# Reshaping a minibinder against heat shock protein 15

The binder covers a patch of heat shock protein 15, from Pseudomonadota, where a leucine-rich loop runs into a short helix and then a strand. The patch offers hydrophobic side chains to pack against, along with polar side chains and backbone groups that can form hydrogen bonds.

Target sequence: MAPRPDTTPAEPAGAVRADVWLWAARFFKTRSLAKRAIAGGKVGVNGGPCKPARMLHAGDRLEVSRGEERFEIEVLLLAEQRGPASVAQTLYRESAESRAAREAARQQRRLAGAVPAPSSRPDKHARRELMRLKERN

Starting binder, 63 residues: MSFRELMEHPDFQRELRELRERYGDEKVRAGIELFRELFRQGMPEGYPASIIIAAFINFVEAQ

Predicted starting complex, target first:
């Protein structure tokens, strides 16, 4: 009992490198920043690690850390070019859980920010990690 | 699928009606024009209708 032969396979329109797609979706301002973020462990794919050359497909789930924010998104469409923000909005959707977690984190930062930050910088270890992350954004 | 097939798709027509009621004609019209151009560029080529419709809904809701 074979399926009908005219069943179209659910193949994506191809695949796009993770660093290219993240740049096209406007998570990072340049491809180089996206590559560095992936190499720095700021991007996961389907619950696992990601390399910059990792090929993404529609339906892949990404975890993206950018600055102090963490996004959980699903890839909807693939793009190899960075277009306007309106096009970028068509490329993914964020989970309700991710949105709620980001709102909770903003509230916590707001409460912590009620005390002025010390005039001194964070310790050198924490600052180096922050500088690498911000450079990749 | 083609842009014409999307515009004729029953599930998409239902979603357009609901989006117009919630967000107004202008936002839906903007989405239709954006997706017409995306199809002209071949960008949604090879995706199932459910994915294309989800991307459209997400665009309108993000306006």
């Amino acid at each position: 009992m074979a399926p009908r032969p005219d069943t179209t396979p659910a193949e994506p329109a191809g695949a796009v490198r993770a660093d290219v797609w993240l740049w096209a979706a406007r998570f990072f301002k340049t491809r180089s920043l996206a590559k560095r973020a992936i190499a720095g462990g700021k991007v996961g794919v389907n619950g696992g690690p990601c390399k910059p050359a990792r090929m993404l497909h529609a339906g892949d789930r990404l975890e993206v850390s950018r600055g102090e924010e963490r996004f959980e998104i699903e890839v909807l469409l693939l793009a190899e070019q960075r277009g306007p923000a309106s096009v970028a909005q068509t490329l993914y959707r964020e989970s309700a859980e991710s949105r709620a977690a980001r709102e909770a984190a903003r509230q916590q930062r707001r409460l912590a920010g009620a005390v002025p930050a010390p005039s001194s910088r964070p310790d050198k270890h924490a600052r180096r990690e922050l500088m690498r992350l911000k450079e990749r954004n | 699928m083609s842009f014409r097939e999307l515009m004729e798709h029953p599930d998409f027509q239902r979603e357009l009606r609901e989006l117009r009621e919630r967000y107004g004609d202008e936002k839906v019209r903007a989405g239709i024009e954006l997706f017409r151009e995306l199809f002209r560029q071949g960008m949604p080529e090879g995706y199932p209708a459910s994915i294309i419709i989800a991307a459209f809904i997400n665009f309108v809701e993000a306006q």

Nothing here is measured in a lab: every structure and every outcome comes from a computational prediction.

In the starting model, binder helix 3 sets L34, F35 and L38 against target S86, T90 and V87, respectively. The following loop brings M43 to target V87 and L91, and Y47 to target A58, L77 and L78. Helix 4 lays I51, A55, N58 and F59 across the surface between target L76 and R93. Each variant is built on the best design so far and compared with it, and its edits are carried forward only if it does better.

## Helix 4 and its neighbours on the target helix

The variant L34Q/A55Y/F59S is expected to be a weaker binder than the starting design. Before the edits, binder L34 and F59 both rest on target S86, F59 also meets target T90, and A55 fits against target L76, L77 and T90. Afterwards the model cannot place the binder reliably. A tyrosine may crowd the alanine's space while the polar replacements remove hydrophobic surface, but these effects cannot be separated.

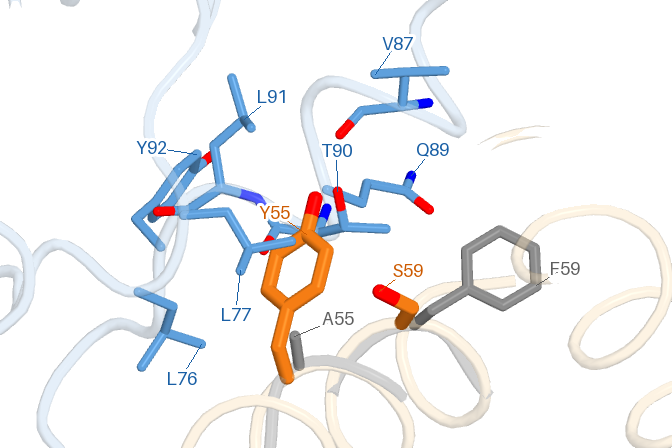
A55Y and F59S are overlaid on the earlier pose near target L76, L77 and T90, with old side chains gray, new ones orange and target residues blue. Dashes in these pictures mark polar contacts in a single prediction; some don't hold up in repeat predictions, and the text doesn't count them.

With A54E, predicted affinity falls. The alanine, on binder helix 4, only grazes target L76 and R93, and the glutamate variant has no dependable bound arrangement. A nearby arginine does not guarantee a salt bridge, and the longer, charged side chain may fit poorly beside the leucine.

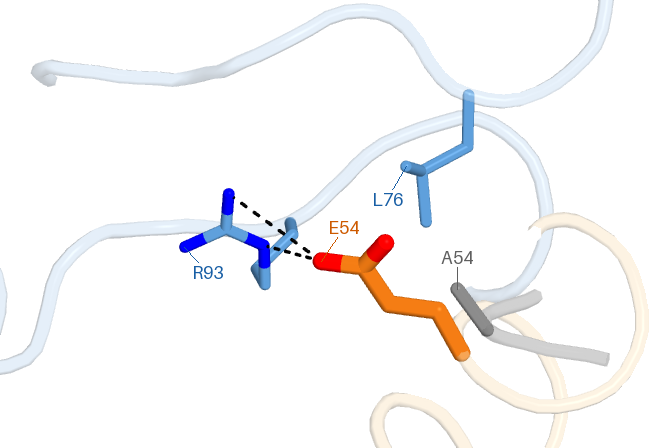
A54E is shown beside target L76 and R93.

M43Y, in the binder loop, is predicted to diminish binding. Methionine lies against target V87 and L91, whereas tyrosine keeps L91, gives up V87 and hydrogen-bonds to the backbone of target L78. The binder also shifts, parting its L38 from target V87 and its F59 from target T90. The new bond apparently fails to repay the packing disturbed by the rigid ring.

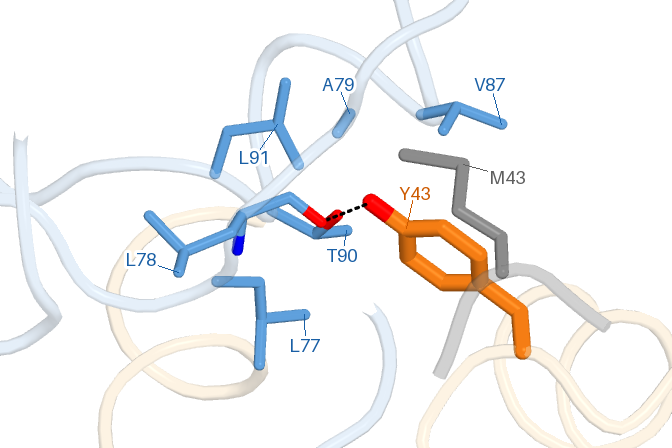
M43Y is shown with target L78, V87 and L91.

H9D/L34Y/N58A is far less likely to bind, by the model. Binder H9, in a loop, has no consistent target partner, and L34 touches target S86. Binder N58 hydrogen-bonds to the backbone of target Q89 and Y92 and leans on R93. The variant finds no settled pose. An alanine side chain cannot form such bonds, which makes it a suspect, though the other edits may contribute.

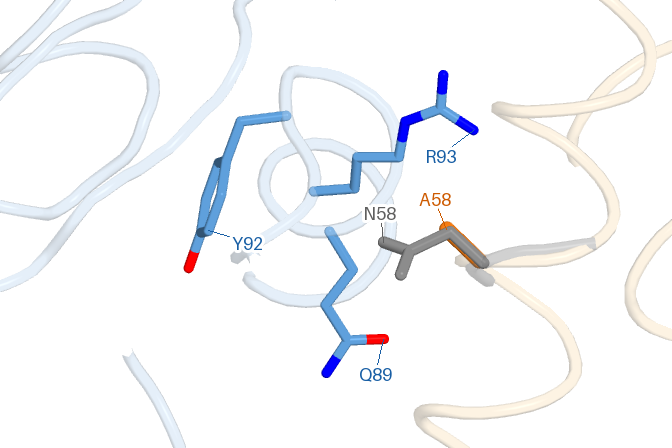
N58A is overlaid on the earlier pose beside target Q89, Y92 and R93.

N58L alone is predicted to be very harmful. Leucine is close to asparagine in size, but offers only hydrocarbon to the backbone of target Q89 and Y92, and no convincing complex emerges. This suggests that the site needs a polar side chain.

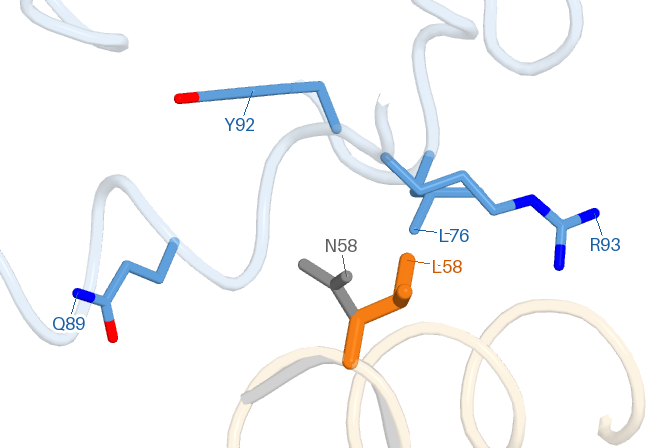
N58L is superimposed on the earlier pose near target Q89, Y92 and R93.

Predicted affinity falls steeply with F35I/A55E/F59D. All three original binder residues touch target T90, and A55 also meets target L76 and L77. The variant's placement is too uncertain for its contacts to be read. Burying carboxylates on this largely nonpolar surface is probably costly, although no single edit can take the blame.

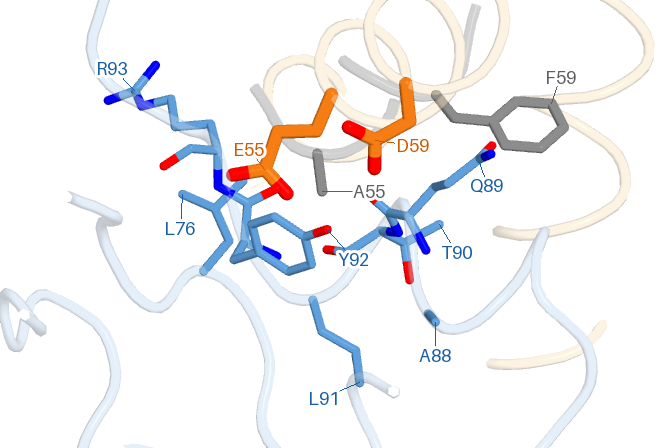
A55E and F59D are overlaid on the earlier pose near target L76, Q89 and T90.

## The binder loop and the target's leucines

Y47G is expected to make a weaker binder. The edit removes the ring that lies on target A58 and L77, from a residue that also hydrogen-bonds to the backbone of target L78. No reliable pose remains. Glycine may leave too little surface here, or make the binder loop too flexible.

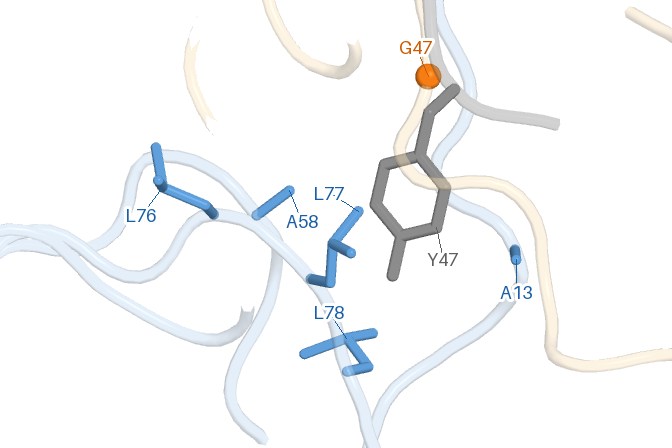
Y47G is superimposed on the earlier pose beside target A58, L77 and L78.

Y47Q is predicted to boost binding greatly, and this variant becomes the best design so far. Glutamine only brushes target A58, L76, L77 and L78, and the backbone hydrogen bond disappears. Elsewhere, binder F35 gains target L77 and binder I51 gains target A58, while binder A55 loses target T90. The glutamine's own contacts do not explain the gain. A slimmer side chain may let its neighbours settle against the target without loosening the loop as glycine could.

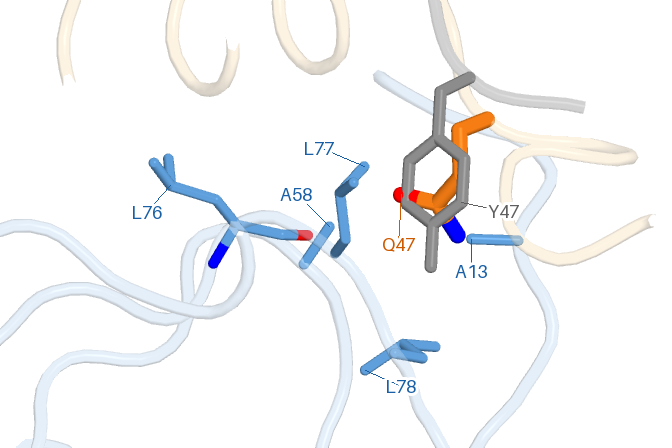
Y47Q is shown with target A58, L76, L77 and L78.

Added to the Q47 design, M43K/G46V/P48K is expected to give a much weaker binder. Beforehand, binder M43 nestles among target L77, V87 and L91, G46 skims target P12 and A13, and P48 has no regular partner. The edited binder cannot be positioned with confidence. A charge in the methionine's hydrophobic site could be responsible, as could reshaping the loop by replacing its glycine and proline.

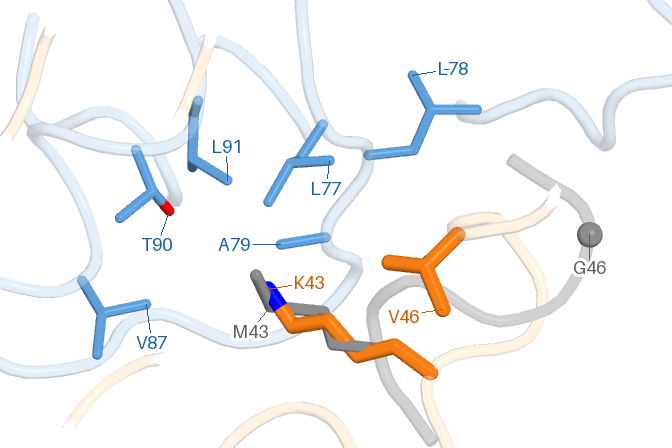
M43K and G46V are overlaid on the earlier pose with target L77, V87 and L91.

With P44L, predicted affinity falls sharply. This binder loop proline makes no lasting contact with the target. Leucine reaches target L77, but binder M43 loses its hold on that same residue. The trade may be a poor one, or proline's rigid backbone may help to shape the loop. A residue can matter even when it touches nothing across the interface.

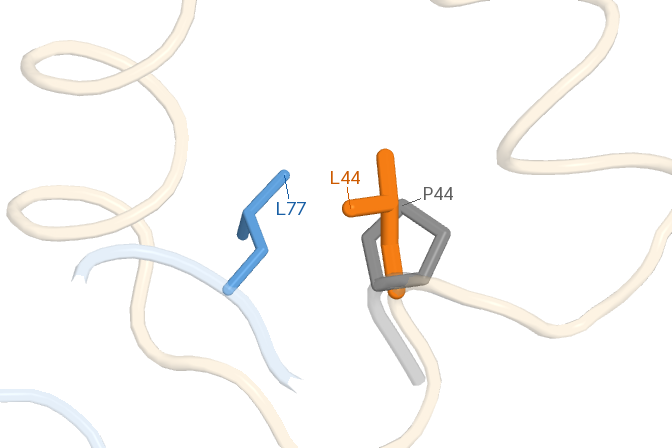
P44L is shown beside target L77, with the old binder overlaid on the new pose.

## The hydrophobic faces of helices 3 and 4

F35G is predicted to be very harmful. In the best design so far, this phenylalanine on binder helix 3 spans target L77 and T90. With glycine there, the model finds no trustworthy complex. Removing the ring probably leaves a cavity, and glycine also tends to destabilize helices.

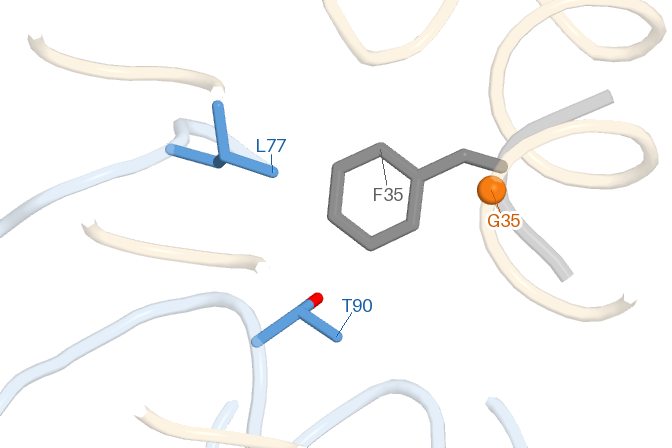
F35G is shown with target L77 and T90.

By the model, I51E makes the design much less likely to bind. Isoleucine on binder helix 4 contacts target A58 and L76, while glutamate retains only A58. Binder L34 picks up target V87, and binder P44 picks up target V16 and A79. However, binder L38 leaves target T90, M43 leaves target L77, and N58 loses its bond to target Q89. Putting a charge beside the target's leucines seems to unsettle the wider interface.

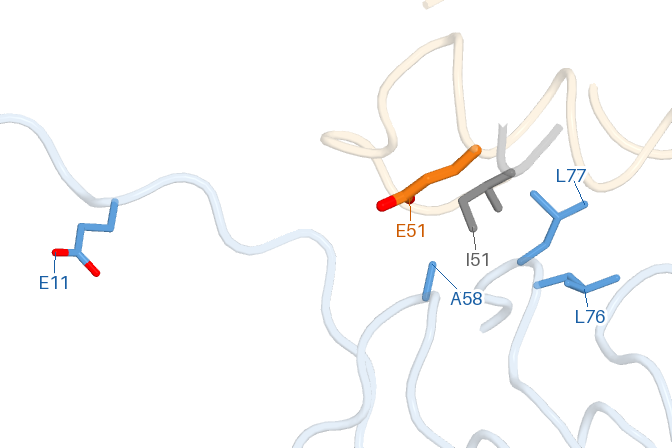
I51E is shown near target E11, A58, L76 and L77.

F35N is predicted to diminish binding greatly. A small polar amide replaces the ring that bridges target L77 and T90, and the binder has no well-defined position. Together with the glycine result, this points to a need for hydrophobic bulk at binder position 35.

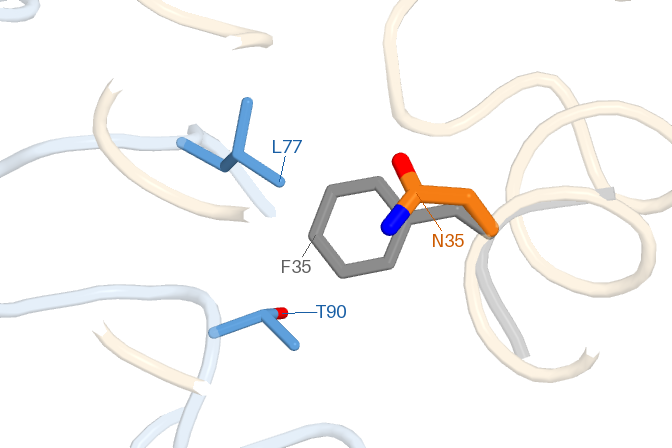
F35N is shown beside target L77 and T90.

The I51V variant is expected to be a far weaker binder. Valine is just one carbon smaller and still touches target A58, but it no longer reaches target L76. Binder M43 gains a contact with target A79, evidently without making up the difference. Since both valine and glutamate lose target L76, position 51 appears to need nonpolar reach as far as that leucine.

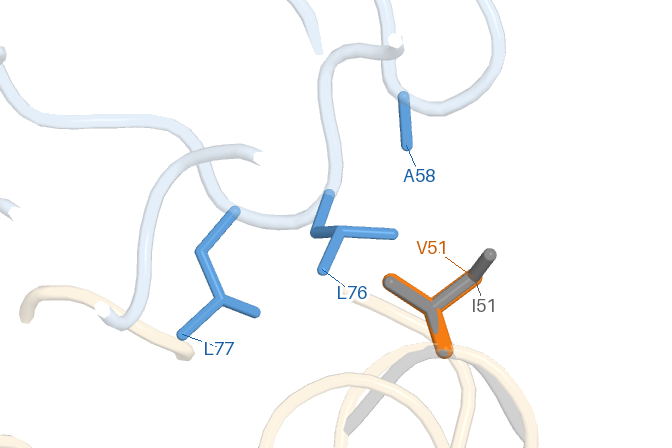
I51V is shown with target A58, L76 and L77, with the old binder overlaid on the new pose.

## The polar site on helix 4 and the loop edge

I51F/N58E/F59Y sends predicted affinity far down. These edits replace the binder's contacts with target A58 and L76 at position 51, with target Q89, Y92 and R93 at position 58, and with target S86 and T90 at position 59. No credible pose results. Larger side chains may crowd the helix face, and glutamate cannot donate hydrogen bonds as asparagine does, but the cause remains unresolved.

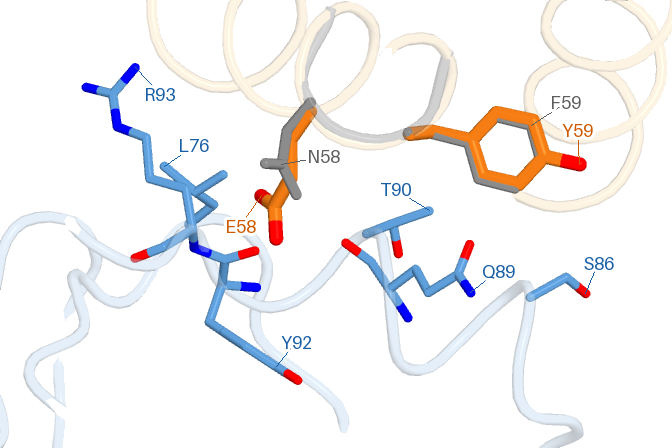
N58E and F59Y are overlaid on the earlier pose near target S86, Q89, T90, Y92 and R93.

N58Q is predicted to be helpful, and it joins Y47Q in the best design so far. Glutamine stays against target R93 but lacks asparagine's bonds to the backbone of target Q89 and Y92. Binder A55 regains target T90 and binder A62 meets target Q89, while binder L34 leaves target S86. Those hydrogen bonds are therefore dispensable in this design. Glutamine may succeed where leucine fails because it remains polar while letting helix 4 pack differently.

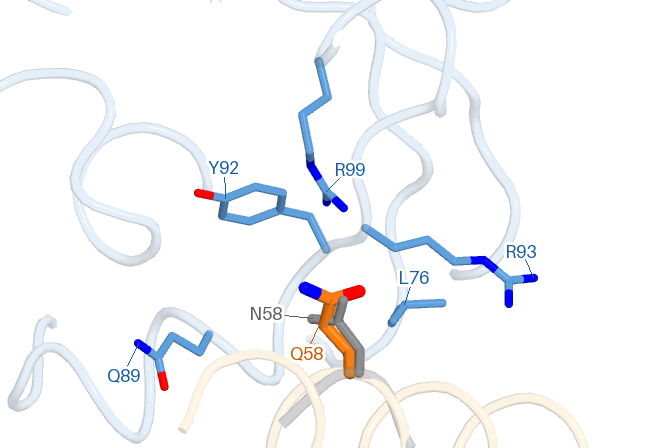
N58Q is shown near target Q89, Y92 and R93, with the old binder overlaid on the new pose.

With Q47Y, which restores the original loop residue, predicted affinity falls. Glutamine makes only glancing contact with target A58 and L78. Tyrosine lies against target A13, A58 and L77 and bonds to the L78 backbone. Meanwhile binder F35 loses target L77, M43 loses target V87, and I51 loses target A58. The ring seems to win its contacts at its neighbours' expense, in keeping with the Y47Q result.

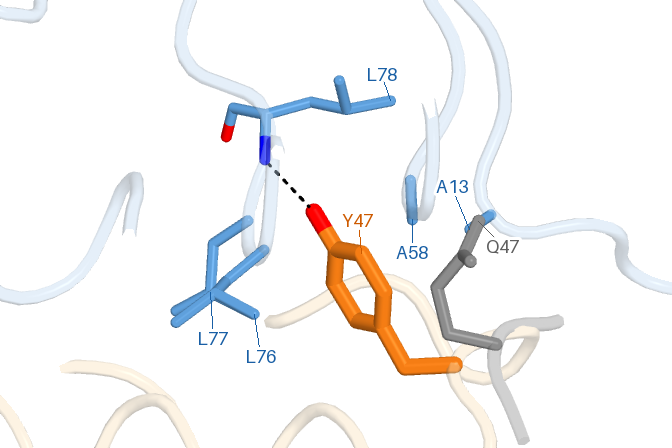
Q47Y is shown with target A13, A58, L77 and L78.

K27P/Q47Y/Q58S is expected to be a stronger binder, and all three edits are kept. Position 27, on binder helix 3, has no stable target contact before or after. Binder Y47 replaces glutamine's light touch with packing on target A13 and L77 and a bond to the L78 backbone. Binder S58 keeps target R93 and restores the bonds to the backbone of target Q89 and Y92. Binder L34 regains target S86, although F35 and M43 lose target L77 and I51 loses target A58.

Because Q47Y alone is predicted to be harmful, the gain presumably comes from K27P, Q58S or the combination. Serine may fit closely against the target backbone, and proline may adjust helix 3, but neither edit is tested alone.

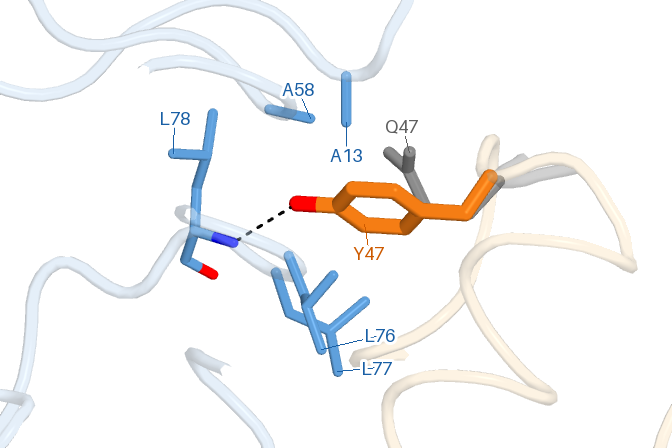
Q47Y is shown near target A13, L77 and L78, with the old binder overlaid on the new pose.

## The whole interface

That variant is the best design overall: MSFRELMEHPDFQRELRELRERYGDEPVRAGIELFRELFRQGMPEGYPASIIIAAFISFVEAQ

It differs from the start only by K27P/N58S, yet its predicted affinity is far higher, and its interface is modelled with confidence. Its contacts also extend to a helix near the target's C terminus. Binder R22 meets target E135, binder Y23 and E61 meet target R132, and binder A62 and Q63 form backbone hydrogen bonds to target R128.

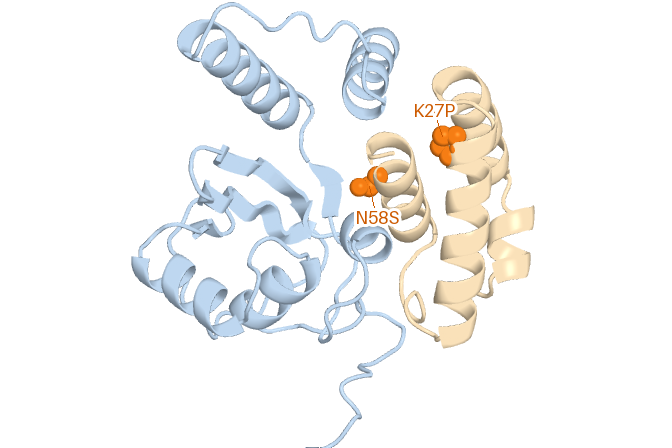
The final complex is shown with the target pale blue, the binder pale orange and the side chains that differ from the start as orange spheres.

The predictions favor a hydrophobic binder face over target L76, L77, V87 and T90. That means a bulky phenylalanine at binder position 35, a flexible methionine at 43 with proline beside it at 44, and isoleucine's full reach at 51. Alanine suits position 54. Keeping binder L34, A55 and F59 also looks sensible, though that evidence comes only from combined edits.

At binder position 58, facing target Q89, Y92 and R93, the predictions favor a neutral polar side chain such as serine, glutamine or asparagine. Position 47 is best judged together with its neighbours: glutamine beats tyrosine as a single edit, yet tyrosine is present in the best combination. The changes to avoid, by the model, are charges on the hydrophobic face, smaller side chains at 35 or 51, glycine at 47 and leucine at 58.